User: The target is a halobacterial output domain-containing protein from Haloarchaeobius.

Target sequence: MHEDEHTESKATVQRQFDFEGIDPSMAVVQTLAEATEQPPLQVETLFDYIDPDALDTLLRSSGHGDFEPVTSVVFSIEERTVTVGCDGFVVVAGP

Starting nanobody, numbered sequentially: QVQLVESGGGLVQPRGSLRLSCAASGFGTVIYGVSWYRQAPGKEREMVSTIKLYSRRINYSDSVKGRFTISRDNAKNTVYLHMNSLKPEDTAVYYCNAETFYDSPWGQGTQVTVSS

Predicted structure:
């Protein structure tokens, strides 16, 4: 058995968070760091693509007393797709 | 997990300068903040400086404000403490501490000695 075709990355990472305990933006940064296996001080690319305060505000407003159509936010970072649900589910998939 | 290694300590004369380094490693874990603490023999560990990496807030204790500067070099995964106008009362073991979502690990410390 000599199957040495190697899958080189964990392209998809899924994590469940409690947004009462962590900001959605920080949950995205943590999930992205796991998906890319980057060194701990090099995960700053989120700020180049989306305003973290805007993301946090949007996701925290959709579950409390409002009829909002937004249940998730989807955006791209380079060749990866990030999905963040208001229920705390975060997916980093790519490419 | 995140591991931290301090370096750059040593013996320095009063009014001298020193740069401490806190090198971080541990892929897949984000550091949200780094703090420098110091502990002189027989004393409690005290905060020196803190940097919050995503909000970019920096704080200094009153005893070092204006003399010490905290900075970072993300390409090297390192946070620095630039220490100027050193005094004998700055003599201590200096530790860095990282804030992560899961834990707050410490380095092993680096000795700074200020004497004439």
């Amino acid at each position: 058995m000599h199957e040495d075709e190697h899958t080189e990355s964990k392209a998809t990472v899924q994590r469940q968070f409690d947004f009462e305990g962590i900001d959605p933006s920080m949950a995205v940064v943590q999930t992205l760091a796991e998906a890319t296996e980057q060194p701990p001080l090099q995960v700053e690319t989120l700020f180049d693509y989306i305003d973290p305060d805007a993301l946090d505000t949007l996701l925290r407003s959709s579950g409390h007393g409002d009829f909002e159509p937004v249940t998730s936010v989807v955006f791209s970072i380079e060749e990866r797709t990030v999905t963040v649900g208001c229920d705390g589910f975060v997916v980093v998939a790519g490419p | 997990q995140v591991q931290l290694v301090e370096s750059g300590g040593g013996l320095v004369q009063p009014r001298g300068s020193l740069r401490l380094s806190c090198a971080a490693s541990g892929f897949g874990t984000v550091i949200y903040g780094v703090s420098w603490y110091r502990q002189a023999p027989g004393k409690e560990r005290e905060m020196v400086s803190t940097i919050k990496l995503y909000s970019r807030r920096i704080n200094y204790s009153d005893s070092v404000k204006g003399r010490f500067t905290i900075s970072r070099d993300n390409a090297k995964n390192t946070v620095y403490l630039h220490m100027n106008s050193l005094k004998p009362e700055d003599t201590a073991v200096y530790y860095c501490n990282a804030e992560t979502f899961y834990d707050s690990p410490w380095g092993q410390g680096t000795q700074v000695t200020v004497s004439s």

Advisor: Every structure and binding outcome here comes from prediction, and none is measured.

User: The first step is p.Thr29Ser/p.Tyr32Phe in the binder's CDR1. The starting design has no reliable placement, so neither old residue has known partners. What happens?

Advisor: Predicted binding is unchanged. Trimming a methyl and a hydroxyl leaves the placement uncertain, and the starting design remains the parent.

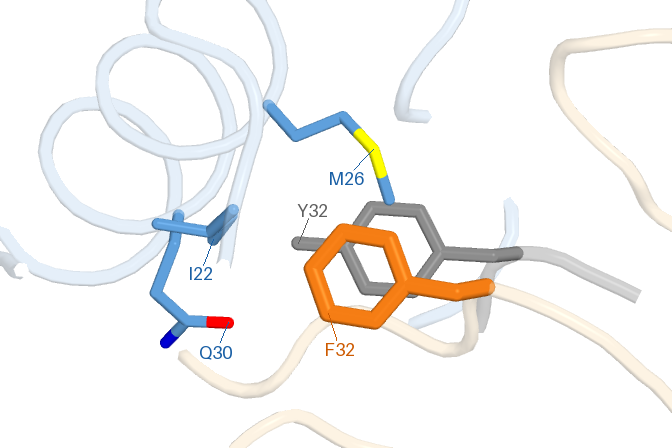
The p.Tyr32Phe site near target Ile22, Met26 and Gln30, with the old side chain gray, the new one orange and target residues blue. Dashes in these pictures mark polar contacts in a single prediction; the text counts only contacts that most of the models share.

User: What about p.Tyr54Leu/p.Phe101Ile, replacing aromatics in CDR2 and CDR3 that also lack known partners?

Advisor: Predicted binding is improved, and this becomes the parent. A definite pose emerges, with binder Leu54 against target Met26 and binder Ile101 against target Phe17, Ile22 and Gln30. Aliphatic side chains plausibly suit these largely nonpolar patches, though either mutation could be responsible.

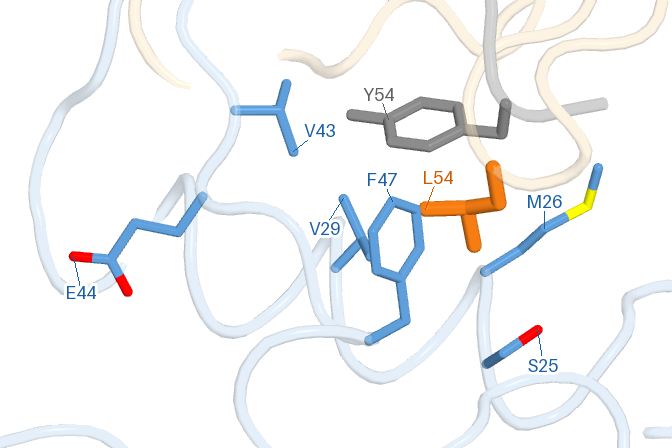
The p.Tyr54Leu site with target Met26, Val43, Glu44 and Phe47.

User: Next is p.Phe27Ser/p.Tyr102Asn. Binder Phe27 rests on target Pro39, and binder Tyr102 hydrogen-bonds to target Glu34.

Advisor: Predicted affinity is about the same, so the parent stays. Binder Ser27 only grazes target Glu37 and Gln38, and binder Asn102 finds no lasting partner. Neither ring seems essential in this parent.

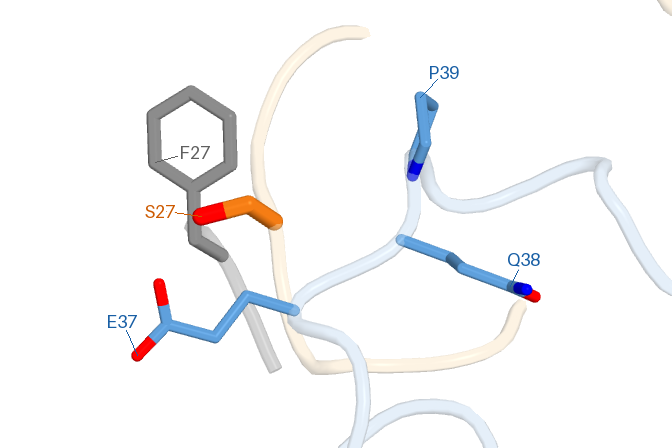
The p.Phe27Ser site with target Glu37, Gln38 and Pro39.

User: And p.Gly28Lys/p.Thr29Phe/p.Arg56Val? Binder Gly28 hydrogen-bonds through its backbone to target Gln30 and the target Gln38 backbone. Binder Thr29 brushes target Gln30 and Pro40, and binder Arg56 brushes target Phe47.

Advisor: The calculation disfavors this set, and the pose becomes uncertain. Glycine may allow a close backbone approach that lysine obstructs, but the other mutations could contribute.

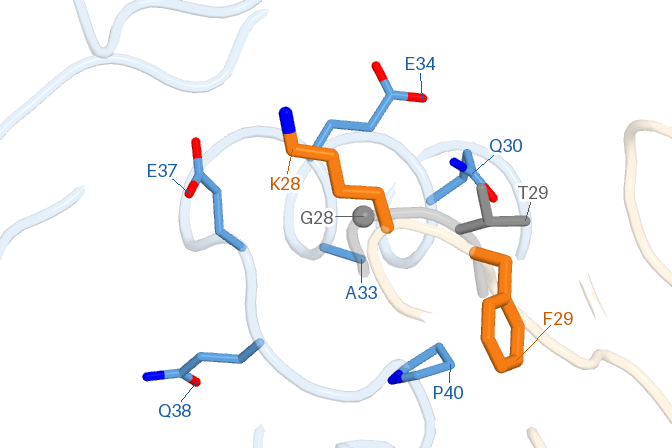
The p.Gly28Lys/p.Thr29Phe sites with target Gln30, Ala33, Gln38 and Pro40.

User: How does p.Gly28Lys/p.Thr29Pro fare, at those same CDR1 contacts with target Gln30, Gln38 and Pro40?

Advisor: Predicted binding is reduced, with no dependable placement. Losing binder Gly28 is the shared suspect, although proline could also distort the loop by restricting its backbone.

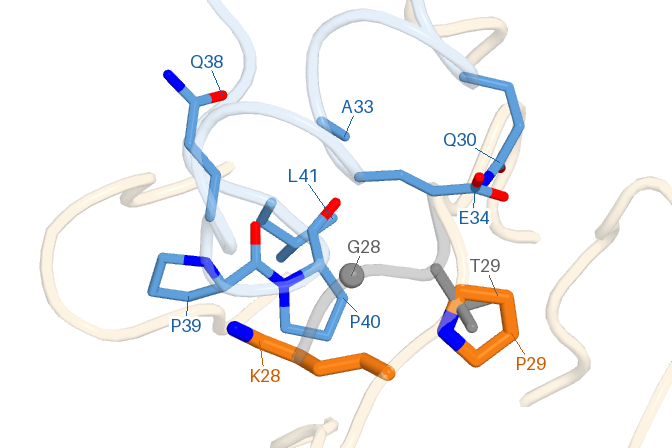
The p.Gly28Lys/p.Thr29Pro variant laid onto the parent's pose, with target Gln30, Gln38 and Pro40.

User: Consider p.Val30Leu/p.Leu53Tyr. Binder Val30 nestles against target Val29, Gln30 and Val43, with a backbone hydrogen bond to that glutamine. Binder Leu53 skims target Val43.

Advisor: Predicted affinity is much lower, and no clear pose survives. Enlarging both residues near target Val43 may crowd it, but this does not show that either is harmful alone.

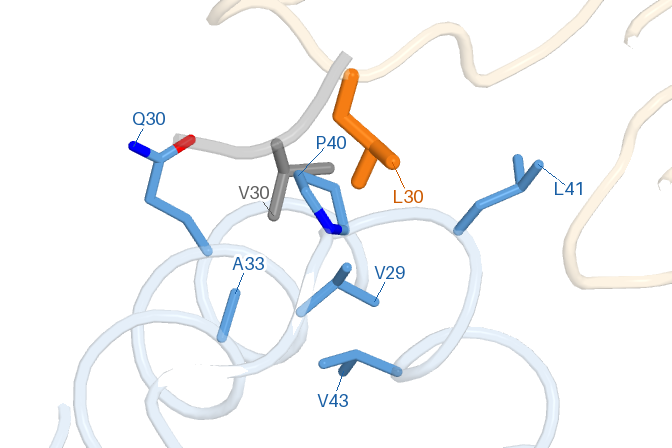
The p.Val30Leu site with target Val29, Gln30, Ala33 and Val43.

User: Then comes p.Gly26Tyr/p.Phe27Val/p.Thr29Glu. Binder Gly26 lightly meets target Pro40, binder Phe27 lies on target Pro39, and binder Thr29 grazes target Gln30 and Pro40.

Advisor: Predicted binding is weaker, and the placement is unresolved. Tyrosine may be too bulky beside the target's prolines, or glutamate unwelcome on this acidic protein.

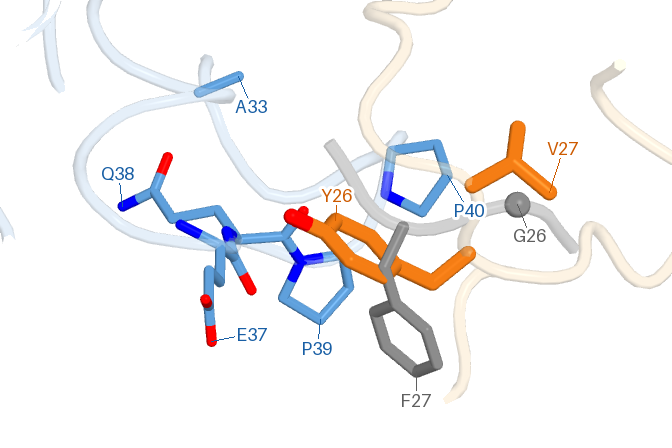
The p.Gly26Tyr/p.Phe27Val sites with target Glu37, Gln38, Pro39 and Pro40.

User: What of p.Gly26Tyr/p.Tyr102Trp? Binder Gly26 is at the edge of target Pro40, and binder Tyr102 has its hydrogen bond to target Glu34.

Advisor: This pair is disfavored by the calculation and cannot be placed reliably. Suspicion of binder position 26 grows, though tryptophan also removes the hydroxyl at 102.

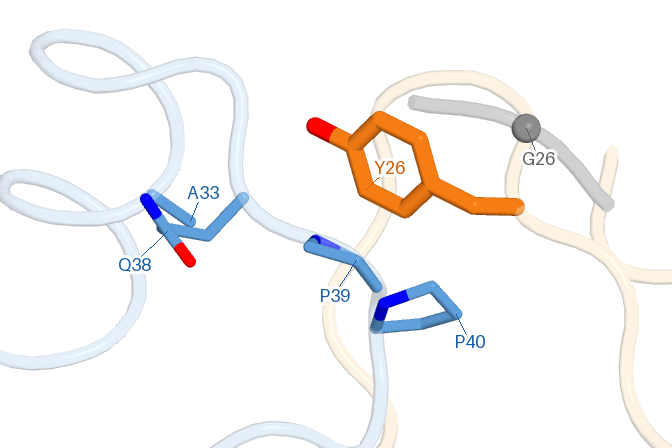
The p.Gly26Tyr site with target Gln38, Pro39 and Pro40.

User: Now p.Thr29Val/p.Ile101Tyr. Binder Thr29 skims target Gln30 and Pro40, while binder Ile101 sits against target Phe17, Ile22 and Gln30.

Advisor: Predicted affinity is higher, and both mutations enter the parent. Binder Val29 keeps the same light contacts, and binder Tyr101 retains target Phe17 and Ile22. Elsewhere, binder Val2 reaches target Pro40, and binder Arg56 and Arg72 form salt bridges with target Glu44. These added contacts may explain more than the mutated sites do.

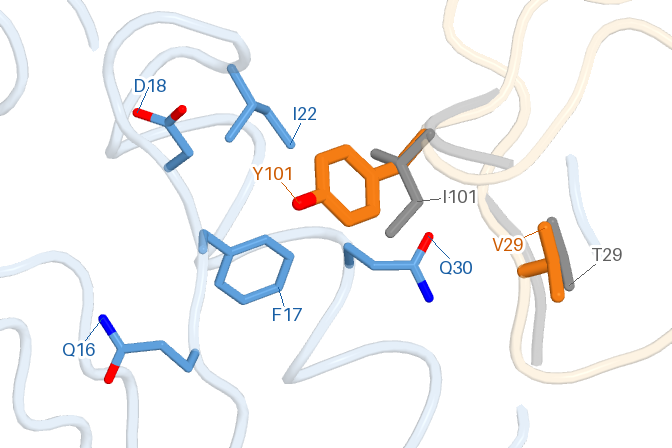
The p.Thr29Val/p.Ile101Tyr sites with target Phe17, Ile22 and Gln30.

User: What follows from p.Phe27Trp/p.Ile31Tyr/p.Tyr32Gln? Binder Phe27 covers target Glu37 and Pro39. Binder Ile31 touches target Pro40 and Leu41, pairing backbones with the proline. Binder Tyr32 leans on target Met26 and hydrogen-bonds to its backbone.

Advisor: Predicted binding is reduced, and the pose shifts. Binder Trp27 has no stable partner, and binder Tyr31 only brushes target Met26. Binder Gln32 hydrogen-bonds to the backbones of target Gly21 and Asp23, and binder Lys52 pairs with that aspartate. These gains apparently cannot replace the lost backbone bonds of binder positions 28 and 31.

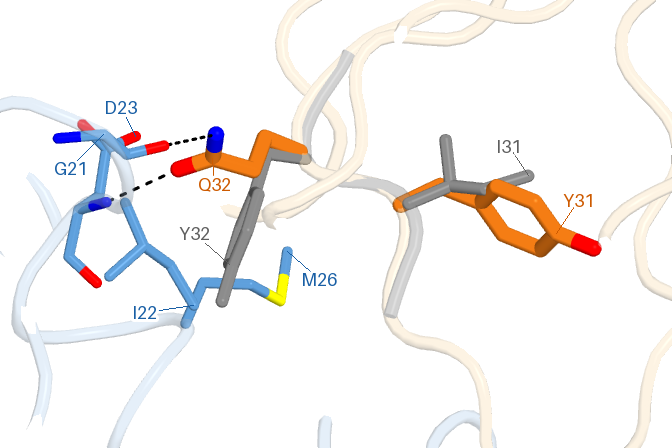
The p.Ile31Tyr/p.Tyr32Gln sites with target Gly21, Ile22, Asp23 and Met26, the old binder laid onto the new pose.

User: And p.Val30Tyr/p.Tyr32Arg? Binder Val30 sits among target Val29, Gln30 and Val43, and binder Tyr32 against target Met26.

Advisor: Predicted binding is far weaker, with no trustworthy pose. Tyrosine may overfill the space beside the target helix, while arginine brings charge to a nonpolar patch.

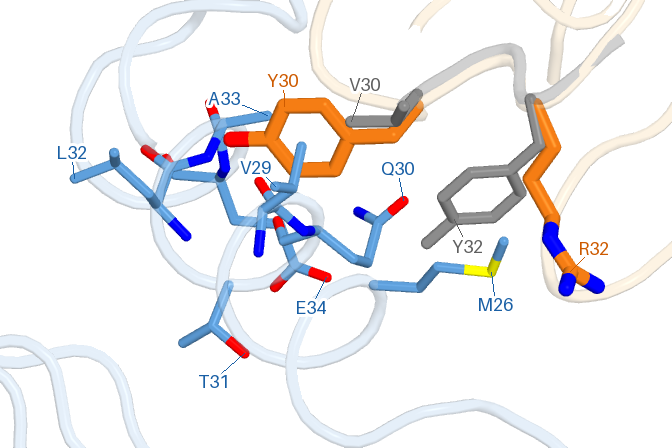
The p.Val30Tyr/p.Tyr32Arg variant laid onto the parent's pose, with target Met26, Val29, Gln30 and Ala33.

User: Next, p.Gly26Asn/p.Tyr32Phe. Binder Gly26 skirts target Gln38, Pro39 and Pro40, and binder Tyr32 hydrogen-bonds to the target Met26 backbone.

Advisor: The calculation strongly disfavors it, and the placement dissolves. Phenylalanine gives up that hydrogen bond, but replacing binder Gly26 has accompanied losses before, so the loop may need glycine's flexibility.

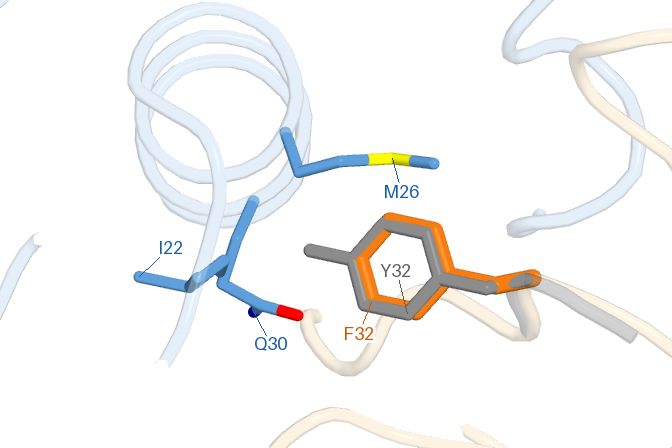
The p.Tyr32Phe site with target Ile22, Met26 and Gln30.

User: How about p.Tyr101Phe/p.Tyr102Asp in CDR3? Binder Tyr101 contacts target Phe17 and Ile22. Binder Tyr102 hydrogen-bonds to target Arg15 and Glu34 and lies along target Arg15 and Gln30.

Advisor: Predicted affinity is lower, and the pose is uncertain. Phenylalanine at 101 was also in the unplaced starting design and may fit poorly, but aspartate's share is unclear.

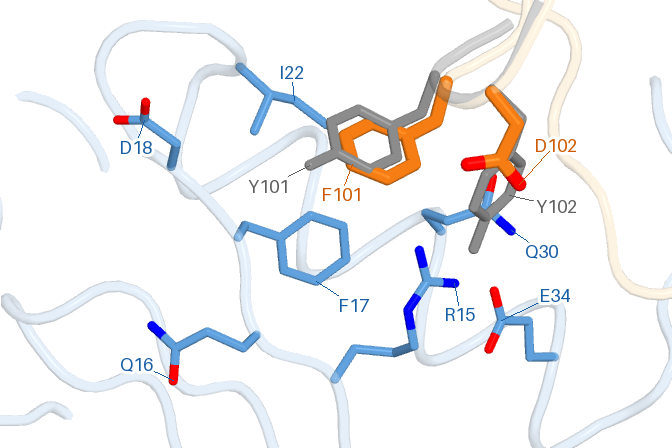
The p.Tyr101Phe/p.Tyr102Asp sites with target Arg15, Phe17, Ile22 and Glu34.

User: Then p.Val30Leu/p.Tyr101Ile/p.Tyr102Asp. Binder Val30 meets target Val29, Gln30 and Val43, and the binder's two tyrosines have those same partners, including target Phe17 and Arg15.

Advisor: Predicted binding is stronger, making this the parent. Binder Leu30 keeps the backbone bond and extends to target Ala33 and Leu46, plausibly filling the space between helices better. Binder Ile101 regains target Gln30, and binder Asp102 forms a salt bridge with target Arg15, although binder Tyr32 loses its hydrogen bond. The leucine and aspartate each appeared in a losing design, so accompanying residues seem to matter.

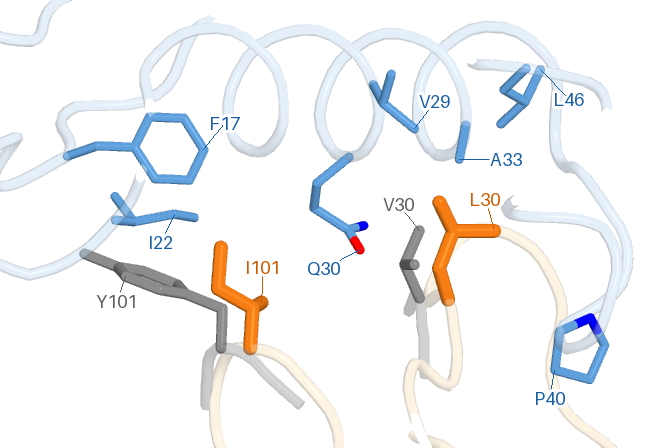
The p.Val30Leu/p.Tyr101Ile sites with target Phe17, Ile22, Val29, Ala33 and Leu46.

User: What does p.Phe27Tyr/p.Tyr32His do? Binder Phe27 lies along target Glu37, Gln38 and Pro39, and binder Tyr32 now touches target Met26 and Val43.

Advisor: Predicted binding is greatly reduced, without a credible pose. Histidine may be too polar for that methionine and valine, though the added hydroxyl at 27 could also matter.

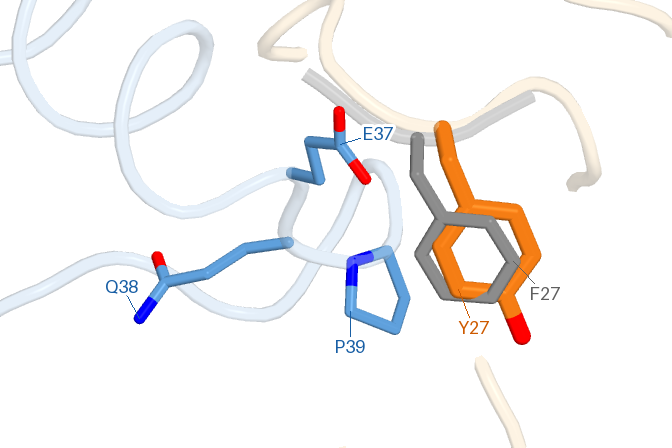
The p.Phe27Tyr site with target Glu37, Gln38 and Pro39.

User: And p.Leu30Ile/p.Leu53Glu/p.Arg56Pro? Binder Leu30 contacts target Val29, Ala33, Val43 and Leu46. Binder Leu53 brushes target Leu41, Val43 and Glu44, and binder Arg56 pairs with that glutamate.

Advisor: Predicted affinity is far lower, and no placement is convincing. Proline removes a salt bridge while glutamate puts like charge near target Glu44, a plausible double penalty.

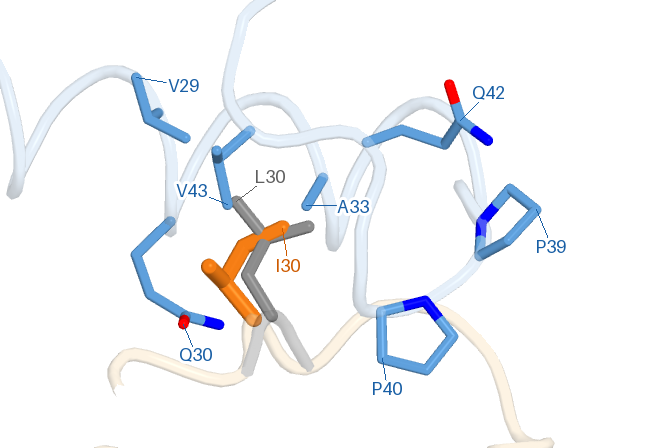
The p.Leu30Ile site with target Val29, Gln30, Ala33 and Val43.

User: Consider p.Gly28Asp/p.Leu30Ile. Both old binder residues bond through their backbones to target Gln30, the glycine also bonds to target Gln38, and the leucine sits between the helices.

Advisor: Again predicted binding is much weaker and the pose unresolved. Aspartate adds bulk and charge near target Glu34 and Glu37, and isoleucine may lack leucine's reach. Their effects cannot be separated.

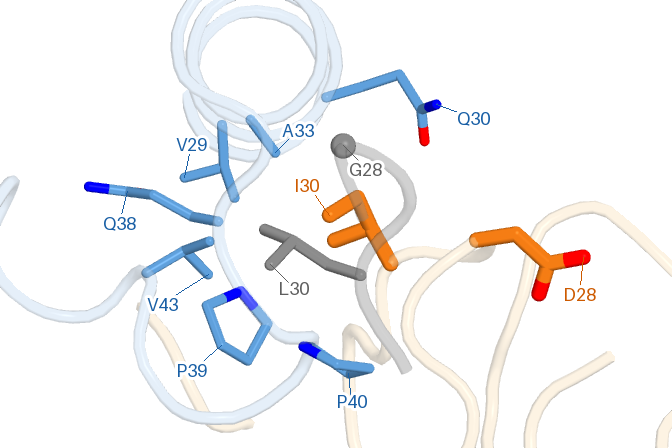
The p.Gly28Asp/p.Leu30Ile sites with target Val29, Gln30, Ala33 and Gln38.

User: What about p.Leu30Val/p.Tyr32Phe/p.Ile101Phe? Binder Leu30 reaches target Ala33 and Leu46, binder Tyr32 touches target Met26 and Val43, and binder Ile101 meets target Phe17, Ile22 and Gln30.

Advisor: It is heavily disfavored by the calculation, though a pose persists. Binder Val30 loses target Ala33 and Leu46, binder Phe32 keeps only target Met26, and binder Phe101 trades target Gln30 for Arg15. Thinner packing against the helices is a likely cause.

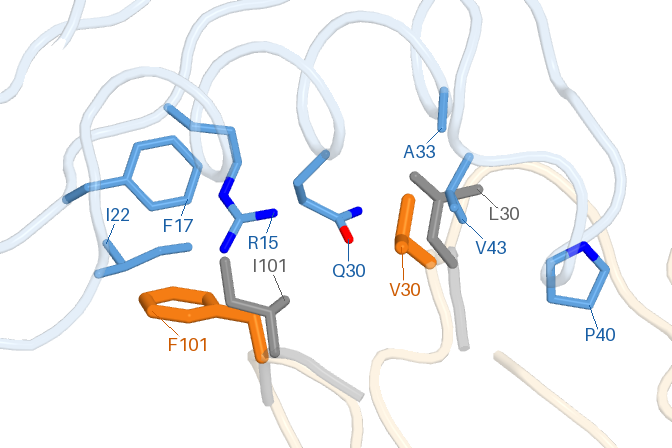
The p.Leu30Val/p.Ile101Phe sites with target Arg15, Phe17, Ile22, Ala33 and Val43.

User: Now p.Phe27Asn/p.Tyr32Phe. Binder Phe27 rests along target Glu37, Gln38 and Pro39, and binder Tyr32 against target Met26 and Val43.

Advisor: Predicted binding is improved, and both mutations are kept. Binder Asn27 hydrogen-bonds to the target Glu37 backbone, and binder Phe32 adds target Val29 to its contacts. Binder Leu53 also settles against target Leu41. An amide suits exposed loop backbone, and phenylalanine a nonpolar patch, though the latter's mixed history suggests it depends on its neighbors.

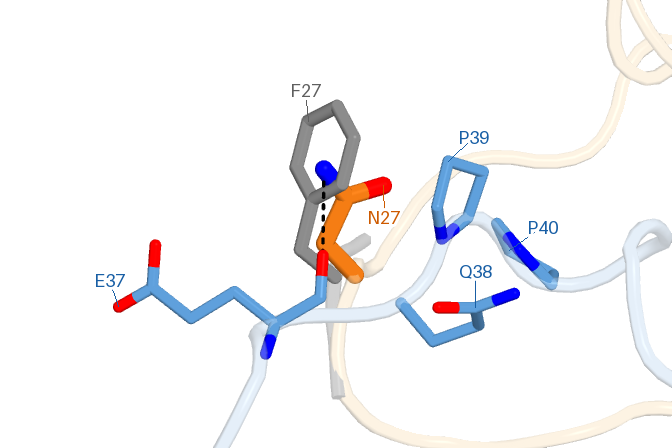
The p.Phe27Asn site with target Glu37, Gln38, Pro39 and Pro40.

User: Which design is best overall?

Advisor: That one, carrying p.Phe27Asn/p.Thr29Val/p.Val30Leu/p.Tyr32Phe/p.Tyr54Leu/p.Phe101Ile/p.Tyr102Asp. Its predicted binding is far stronger than the starting design's, with moderate confidence in the interface.

Final sequence: QVQLVESGGGLVQPRGSLRLSCAASGNGVLIFGVSWYRQAPGKEREMVSTIKLLSRRINYSDSVKGRFTISRDNAKNTVYLHMNSLKPEDTAVYYCNAETIDDSPWGQGTQVTVSS

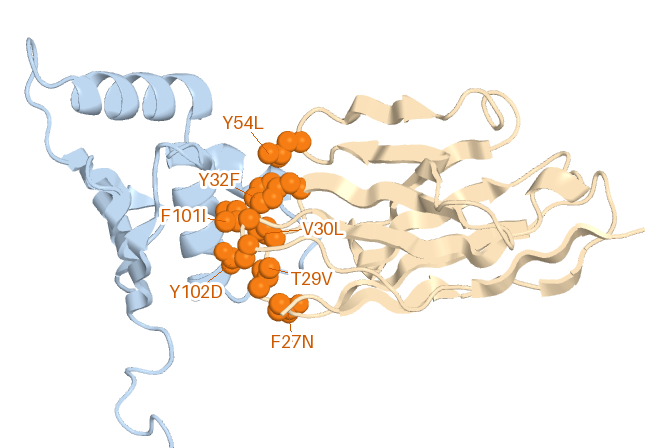
The whole final complex, with the target pale blue, the binder pale orange and side chains that differ from the start as orange spheres.

User: What does this target want from a binder?

Advisor: The predictions favor nonpolar packing against its helices: binder Leu30 at target Val29, Ala33, Val43 and Leu46, binder Phe32 and Leu54 around target Met26, and binder Ile101 by target Ile22. They also favor a CDR1 that follows the target loop from Glu37 to Leu41, using the amide of binder Asn27 and the backbones of binder Gly28 and Ile31. Complementary charges flank this core, with binder Arg56 and Arg72 at target Glu44 and binder Asp102 at target Arg15.

The predictions disfavor designs that replace binder Gly26 or Gly28, or that carry tyrosine or isoleucine at 30, glutamine, histidine or arginine at 32, tyrosine or glutamate at 53, or phenylalanine at 101. No mutation was tried alone, so these preferences are inferred from combinations.